The target is an XRE family transcriptional regulator: MTDPDDRFGMPDSAFKSARESHGLNSPVFRAGMYVPSRHEVATLSAAKLLPIVVDWMWESPSELIPNNDQISQLRAILLSRPDAAAPEVRELIVACEDYLKV

The starting binder is an antibody Fv: VH: QVQLVQSGGEVKKPGASVKVSCKASGYTFTNHLISWVRQAPGQGLEWMGWINPKDGDTNYEQKFQGRVTMTTDTSTGTAYMELRSLTSDDTAVYYCARSMGFASSILKNPAMRVWGQGTTVTVSS VL: DIQLTQSPDSLAVSLGERATINCKSSQSLLSSRNGLNDLAWYQQKPGQPPKLLIYWAKYRNSGVPDRFSGSGSGTDFTLTISSLQAEDVAVYYCQQSYDDTYTFGGGTKVDIK

Predicted complex (target, then binder):
């Protein structure tokens, strides 16, 4: 079973390296320095989730850039949400699909 | 740290040209659009155009079409804006700005999250 | 061509009071593709570059205080500062990105009364 508090398999060392490289006081809320947990992706309101995911996808430093497997897992969770038709969730699903182009 | 650092201020005579540089760092240069925005003294913000560093595609505001050229050097991560045939009406601070969304994304968000410090261009006879 | 009209041109608000800035677009900024509005808000203090506050009409940029909020859809948009602080004295601009050109509003100057 995948741990709901898991951040898509992103290792703790990647977070430590990003914080050290960028000299951050509060990395959780800086653009691109936050990787949501699987639970957060499944349960946060669509409006709160949108900025978190777009900053992860577009603004991450090299240590935290999502790979295709992580984006595929993200997409799967978004599709399973009860509110998958909400504009914010639809936007994120399409963004994942665009990211994953073959 | 994502950063845009612009070249220093310039004083020009009417009819001359100016080329402002914008050195980007801290992100993948080719992923985001660079816009140029100017502001005359005491006036509002005026968008001049954008460049996509990945393929060099540009879109200029009609007012500047034919007078402006935007380019990039991807090996140095630097954007350039050249404005020709200057008049006193071109006296302004010129900003470069980077979009928050990816230029290639179908969902692109061109909101300008990162700004250069500005370059003052003064055109006087 | 999409035109943005900001109102008022300037306002003075007592410290701790609500400031409300309006932006009206000549055509709808609501994207049929994703249901988001292609409108952003910027703050500019004298001698500084603009700072992004709000994108997609209502989403606060990282690091922007909670007292700033954006609302509206289609053609009518509002920036609200719920409790004005001294450091909020600035000019505020809306900006559309619905088409391939990026138009700014004329700006609204906010001062303390």
């Amino acid at each position: 079973m995948t741990d709901p508090d898991d951040r898509f398999g992103m290792p703790d060392s990647a977070f430590k390296s990003a914080r050290e490289s960028h000299g951050l006081n509060s990395p959780v809320f800086r653009a691109g320095m936050y990787v949501p947990s699987r639970h957060e992706v499944a349960t946060l309101s669509a409006a709160k989730l949108l900025p978190i995911v777009v900053d992860w996808m577009w603004e991450s430093p090299s240590e935290l850039i999502p790979n295709n497997d992580q984006i595929s897992q993200l997409r799967a969770i978004l599709l399973s949400r009860p509110d998958a038709a909400a504009p914010e969730v639809r936007e994120l699903i399409v963004a994942c699909e665009d990211y994953l182009k073959v | 740290q994502v950063q845009l650092v612009q070249s220093g201020g310039e004083v020009k005579k009417p009819g001359a040209s100016v080329k402002v540089s914008c050195k980007a760092s801290g992100y993948t240069f080719t992923n985001h659009l660079i816009s140029w925005v100017r502001q005359a003294p005491g006036q509002g913000l005026e968008w001049m155009g954008w460049i996509n560093p990945k393929d060099g595609d540009t879109n200029y505001e009609q007012k500047f079409q034919g007078r402006v050229t935007m380019t990039t050097d991807t090996s140095t991560g630097t954007a350039y804006m050249e404005l020709r045939s200057l008049t006193s009406d071109d006296t302004a601070v010129y900003y470069c700005a980077r979009s928050m969304g990816f230029a290639s994304s179908i969902l692109k968000n061109p909101a300008m999250r990162v700004w250069g410090q500005g370059t003052t261009v003064t055109v006087s006879s | 061509d999409i035109q943005l009209t900001q109102s008022p041109d300037s306002l003075a608000v007592s410290l701790g009071e609500r400031a409300t800035i309006n932006c009206k677009s000549s055509q709808s900024l609501l994207s049929s593709r994703n249901g988001l509005n292609d409108l952003a808000w910027y703050q500019q203090k004298p001698g500084q570059p603009p700072k992004l506050l709000i994108y997609w009409a209502k989403y606060r940029n990282s690091g922007v205080p909670d007292r700033f909020s954006g609302s509206g859809s289609g053609t009518d948009f509002t920036l609200t500062i719920s409790s004005l602080q001294a450091e909020d004295v600035a000019v505020y601009y809306c900006q559309q990105s619905y088409d391939d050109t990026y138009t700014f509003g004329g700006g609204t100057k906010v001062d303390i009364k």

The site is mostly helical. A hydrophobic patch of Leu50, Pro51, Val54, Trp58, Val94 and Ala95 lies among the acidic residues Asp55, Glu59, Glu88, Glu91 and Asp98, and the antibody initially engages it mainly through CDR-H3 and CDR-L2. Binder residues are labelled VH or VL, unlabelled residues belong to the target, and numbering runs sequentially along each chain. All structures and binding outcomes here are computed predictions, not laboratory measurements.

The first variant makes two CDR-H3 changes, VH Phe102Pro and VH Ser104Asn. The phenylalanine rests against Trp58, while the serine grazes Asp98. Predicted binding is weaker. Proline still meets Trp58, but the asparagine has no stable partner and VH Ser105 loses its hydrogen bond to Asp98, suggesting an altered loop shape.

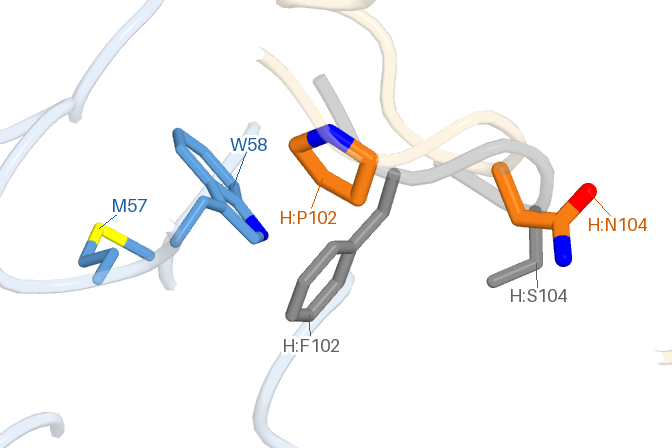
VH Phe102Pro and VH Ser104Asn near Met57 and Trp58, with old side chains gray, new ones orange and target residues blue. The close-ups each come from a single predicted structure, whose polar contacts are dashed; the description keeps to bonds found in a majority of the models.

Again from the start, VH Arg113Lys replaces a CDR-H3 residue that forms salt bridges with Asp55 and Glu59, and VL Asn34Met replaces a CDR-L1 contact with Glu91. The calculation strongly disfavors the pair. No reliable pose emerges. Lysine keeps the charge but may not span both acids as arginine's broad guanidinium group does, though either change could be responsible.

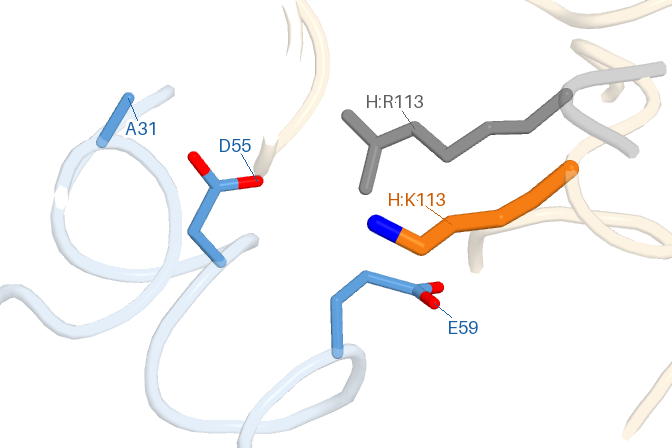
VH Arg113Lys beside Ala31, Asp55 and Glu59.

VH Ser99Pro and VH Leu107Phe both fall in CDR-H3, where the serine has no persistent target contact and the leucine lies against Glu91 and Ala95. Predicted binding is much stronger, and this becomes the best design so far. Phenylalanine keeps those contacts and adds Trp58, while VL Leu36 gains Pro87. The larger ring plausibly fills the hydrophobic patch better, and proline may stiffen the loop, but their contributions are not separated.

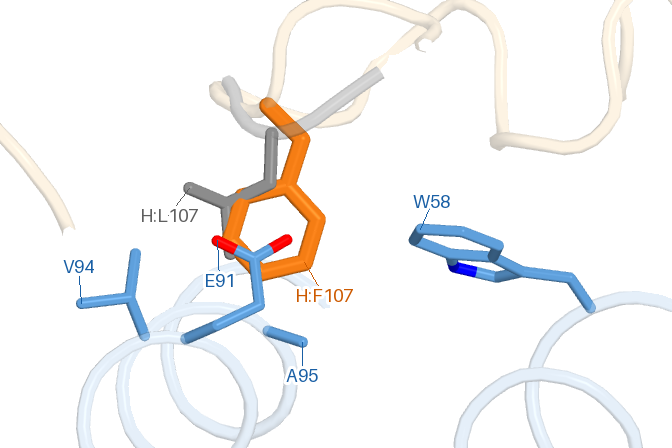
VH Leu107Phe among Trp58, Glu91, Val94 and Ala95.

On that background, VH Arg113Gly changes the partner of Asp55 and Glu59, and VL Lys58Asn changes the CDR-L2 salt-bridge partner of Glu88. The predicted effect is strongly negative. The binder cannot be placed with confidence, but removing positive charges opposite an acidic surface is a likely cause.

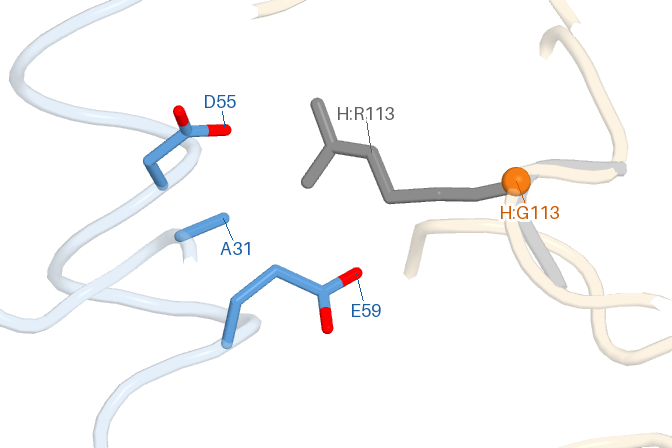
VH Arg113Gly laid onto the earlier design's pose, near Ala31, Asp55 and Glu59.

Next come VH Gly101Ala and VH Ser104Leu in CDR-H3, with VL Arg33Tyr in CDR-L1. The old residues only brush Trp58, Asp98 and Arg90, respectively. The modelled interface deteriorates sharply. Alanine now sits against Trp58, tyrosine meets Val94 and leucine skims Val102, while VH Met100 leaves Trp58. These contacts do not readily explain so large a loss.

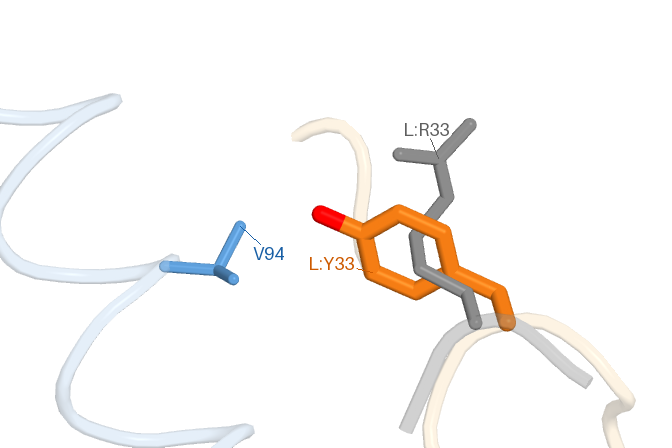
VL Arg33Tyr beside Val94.

VH Arg113Ala revisits the residue bridging Asp55 and Glu59, together with VL Ser62Thr at a CDR-L2 position touching Phe29. Predicted binding is far weaker. Threonine gains a hydrogen bond to Asp55, but alanine scarcely reaches Glu59, and VL Lys58 loses its bridge to Glu88. Every replacement of VH Arg113 has fared badly, each with a different companion change, which implicates the arginine without isolating it.

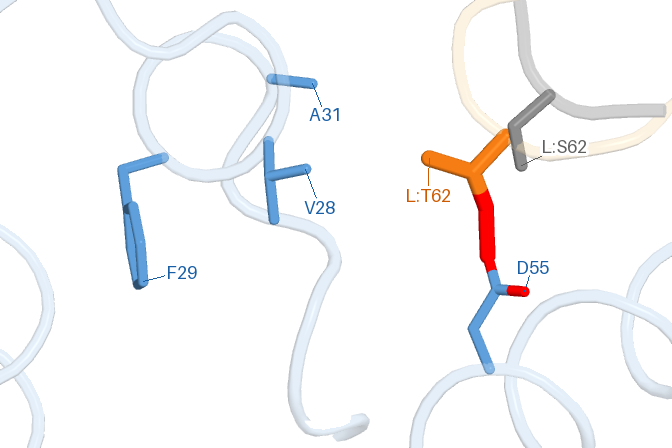
VL Ser62Thr with Val28, Phe29, Ala31 and Asp55.

Another variant combines VH His32Arg in CDR-H1 with VH Phe102Pro and VH Pro110Ile in CDR-H3. The histidine hydrogen-bonds to the Trp58 backbone, the phenylalanine contacts Trp58 and Tyr99, and the old proline has no lasting partner. The calculation favors this set, and all three changes are carried forward. Arginine keeps the backbone bond, the new proline retains Trp58, and isoleucine adds packing against it. That extra nonpolar contact may help, as may positive charge near the acids. VH Phe102Pro earlier belonged to a disfavored pair, so a change should not be judged from one combination.

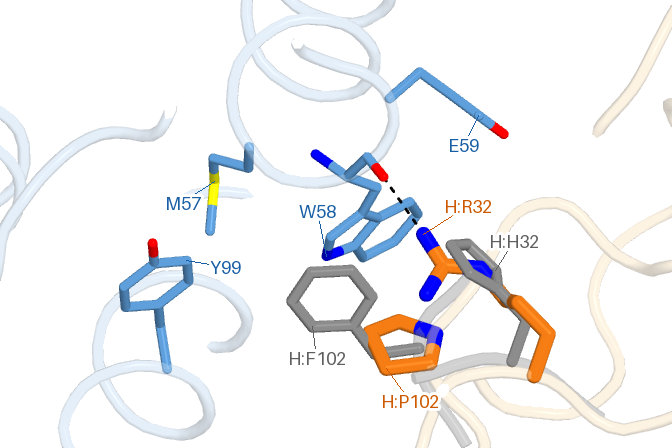
VH Phe102Pro and VH His32Arg around Met57, Trp58, Glu59 and Tyr99.

VL Asp38Tyr alters a CDR-L1 residue with no sustained target contact, while VL Trp56Ile alters a CDR-L2 residue spanning Leu50, Val54, Trp58 and Glu91. Against the new best design so far, predicted binding is much weaker. Tyrosine finds no partner and isoleucine merely grazes Leu50, probably because it cannot cover the area of an indole ring.

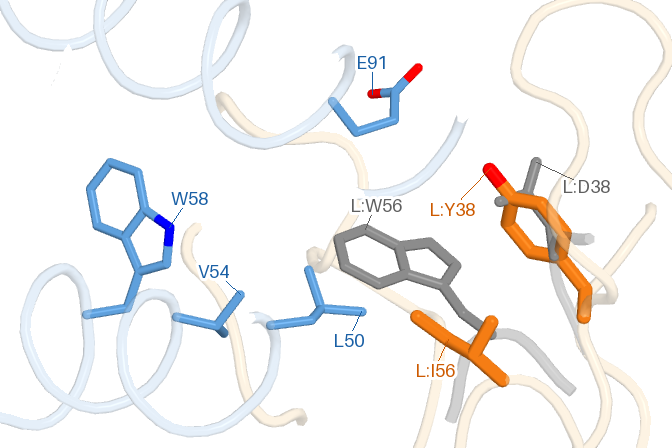
VL Trp56Ile and VL Asp38Tyr with Leu50, Val54, Trp58 and Glu91.

VH Ser104Asn, at a position now lightly touching Lys101, is paired with VL Thr101Ile, at a CDR-L3 position off the interface. Predicted binding is essentially unchanged, and neither change is kept. Neither new side chain engages the target steadily, consistent with peripheral positions.

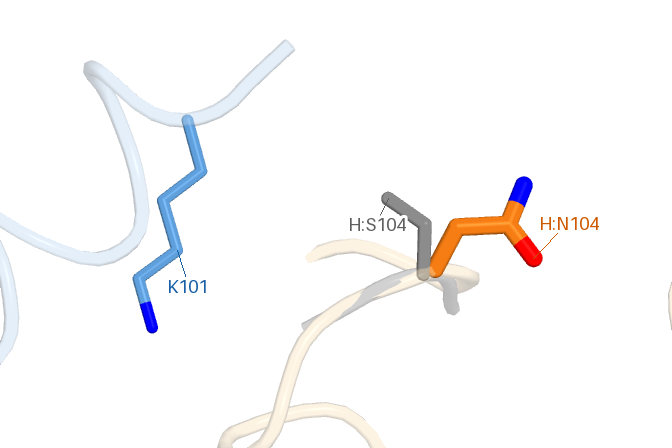
VH Ser104Asn near the target's Lys101.

The same VH Ser104Asn next accompanies VH Lys108Gly, which replaces a CDR-H3 lysine lacking a regular target partner. The predicted effect is negative. Asparagine brushes Asp98, VH Ser105 loses its bond to that residue, VH Phe107 trades Val94 for Leu50 and Val54, and VH Ile110 leaves Trp58. Since the asparagine was just tolerated, glycine loosening the loop is the likelier cause.

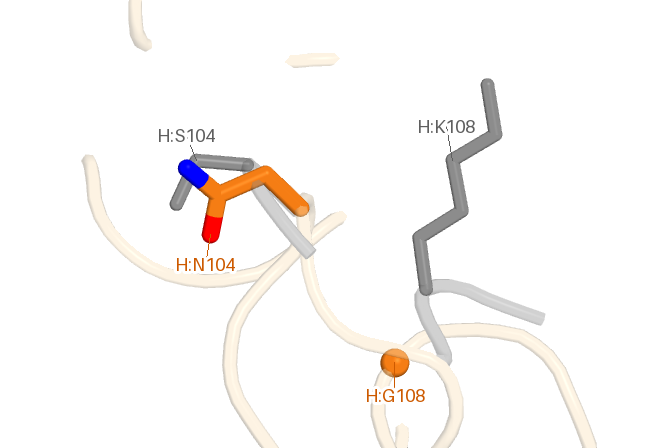
VH Ser104Asn and VH Lys108Gly, with the old binder laid onto the new pose and no target residue close enough to draw.

VH Leu33Tyr, at a noncontacting CDR-H1 position, joins VH Ser104Asn near Lys101 and VL Trp56Ile over the hydrophobic patch. This variant is heavily disfavored by the calculation. Of the new residues, only isoleucine reaches the target, faintly at Leu50, and VH Phe107 slips off Glu91 and Val94. Lost tryptophan packing is again a plausible reason.

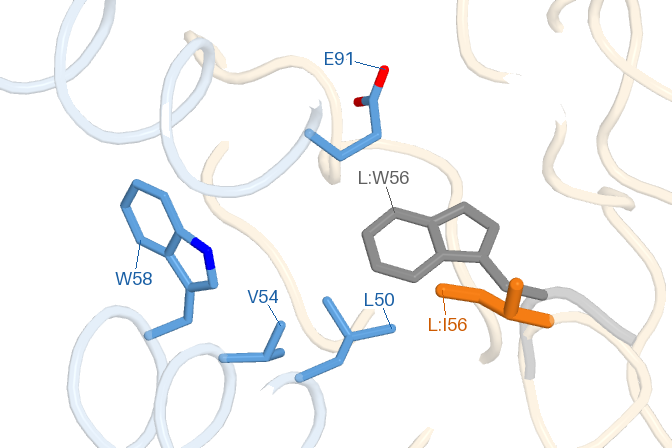
VL Trp56Ile facing Leu50, Val54, Trp58 and Glu91.

The following variant makes only VH Leu33Tyr and VH Ser104Asn, where the sole prior contact is the serine's light touch on Lys101. The predicted effect is about neutral, so the best design so far stands. Asparagine makes a backbone hydrogen bond with Lys101, to no evident benefit. Comparison with the preceding variant singles out VL Trp56Ile as the source of that large loss.

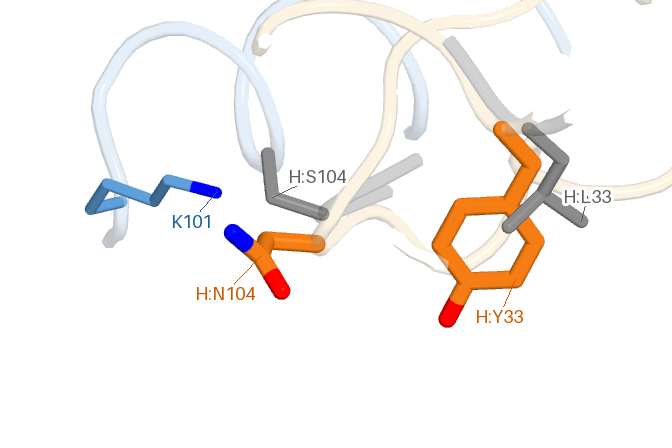
VH Ser104Asn and VH Leu33Tyr, shown with Lys101.

VH Ser104Asn, beside Lys101, is then combined with VL Asp38Tyr, whose aspartate does not engage the target. The modelled interface deteriorates greatly. Tyrosine makes no steady contact either, yet VH Phe107 loses Glu91 and Val94, and the VH Ser105 bond to Asp98 disappears. With the asparagine tolerated elsewhere, the bulky tyrosine probably disturbs how the binder's loops fit together.

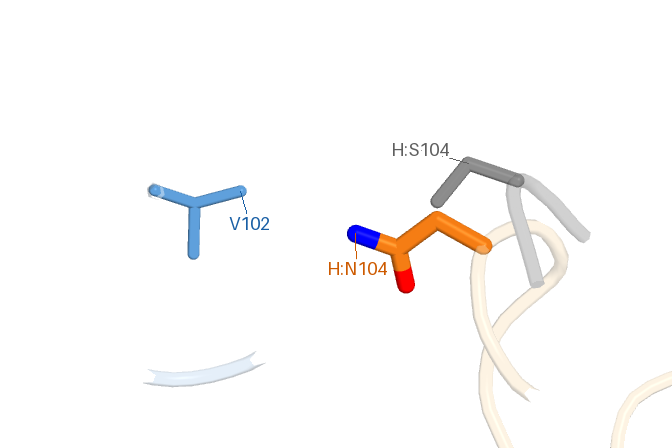
VH Ser104Asn near Val102, with the old binder laid onto the new pose.

VH Lys108Gly, VL Asp38Tyr and VL Trp56Ile now come together. Among the old residues, only the tryptophan bears on the target, across the hydrophobic patch. Predicted binding falls steeply. None of the replacements holds a target contact, and VH Phe107 leaves Val94 and Ala95, suggesting losses of both direct packing and loop support.

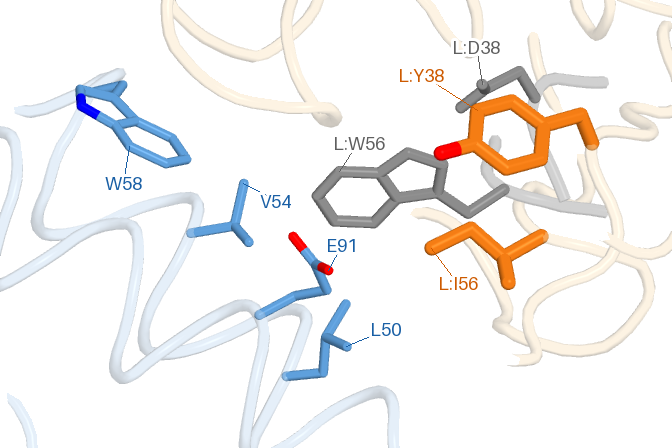
VL Trp56Ile and VL Asp38Tyr opposite Leu50, Val54, Trp58 and Glu91.

Leaving VL Asp38 in place, another variant applies VH Lys108Gly and VL Trp56Ile to the same noncontacting lysine and patch-covering tryptophan. It too is strongly disfavored by the calculation. Isoleucine again fails to engage, and a new salt bridge from VH Arg32 to Glu59 apparently cannot make up for the missing ring.

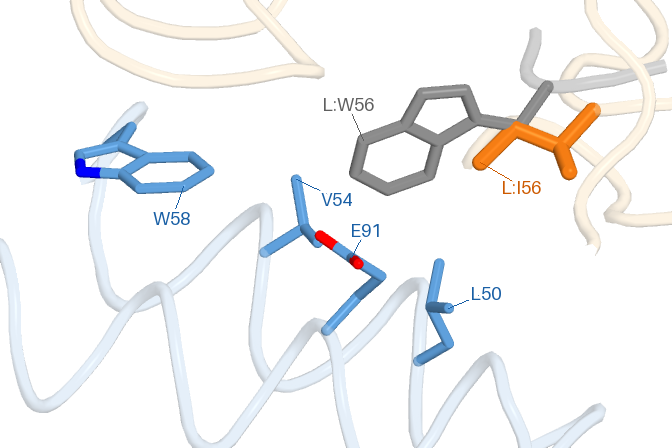
VL Trp56Ile alongside Leu50, Val54, Trp58 and Glu91.

Within CDR-L2, VL Trp56Ile at the patch is joined by VL Arg60Phe and VL Ser62Trp. The arginine skims Pro51, and the serine lightly touches Phe29, Ala31 and Asp55. Predicted binding is far weaker. Phenylalanine still only skims Pro51, while the new tryptophan lies against Ala31 and Asp55 and hydrogen-bonds to the latter. However, isoleucine is disengaged, the pose shifts, and VH Phe107 loses Trp58 and Glu91. An aromatic ring at the edge seems a poor substitute for one at the center.

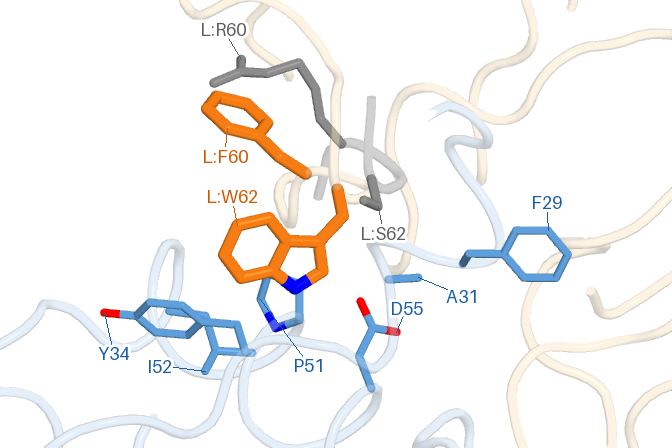
VL Ser62Trp and VL Arg60Phe near Phe29, Ala31, Pro51 and Asp55.

The best design overall carries VH His32Arg, VH Ser99Pro, VH Phe102Pro, VH Leu107Phe and VH Pro110Ile, with VL unchanged. Its interface is modelled confidently, and its predicted binding is much stronger than that of the starting design.

Its sequence is: VH: QVQLVQSGGEVKKPGASVKVSCKASGYTFTNRLISWVRQAPGQGLEWMGWINPKDGDTNYEQKFQGRVTMTTDTSTGTAYMELRSLTSDDTAVYYCARPMGPASSIFKNIAMRVWGQGTTVTVSS VL: DIQLTQSPDSLAVSLGERATINCKSSQSLLSSRNGLNDLAWYQQKPGQPPKLLIYWAKYRNSGVPDRFSGSGSGTDFTLTISSLQAEDVAVYYCQQSYDDTYTFGGGTKVDIK

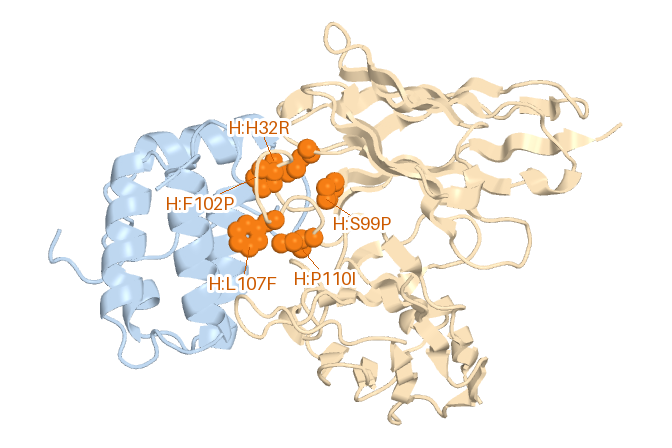
The whole final complex, with the target pale blue, the binder pale orange and side chains that differ from the start as orange spheres.

For this target, the predictions favor large aromatic side chains on the hydrophobic patch: VL Trp56 over Leu50, Val54 and Trp58, and VH Phe107 across Trp58, Val94 and Ala95. Nonpolar VH Pro102 and VH Ile110 also flank Trp58 while VH Arg32 bonds to its backbone, although these three are supported only as a group. The surrounding acids are best met by positive charges and hydrogen-bond donors: VH Arg113 at Asp55 and Glu59, VH Arg98 at Glu59, VL Arg33 and VL Asn34 at Glu91, VL Tyr59 at Glu88, and VH Ser105 at Asp98.

The calculations argue against shrinking VL Trp56 to isoleucine and, less directly, against replacing VH Arg113. They also suggest avoiding tyrosine in place of VL Asp38 and glycine in place of VH Lys108, residues that appear to support the interface from within the binder. New contacts at the rim do not offset such losses in any modelled variant.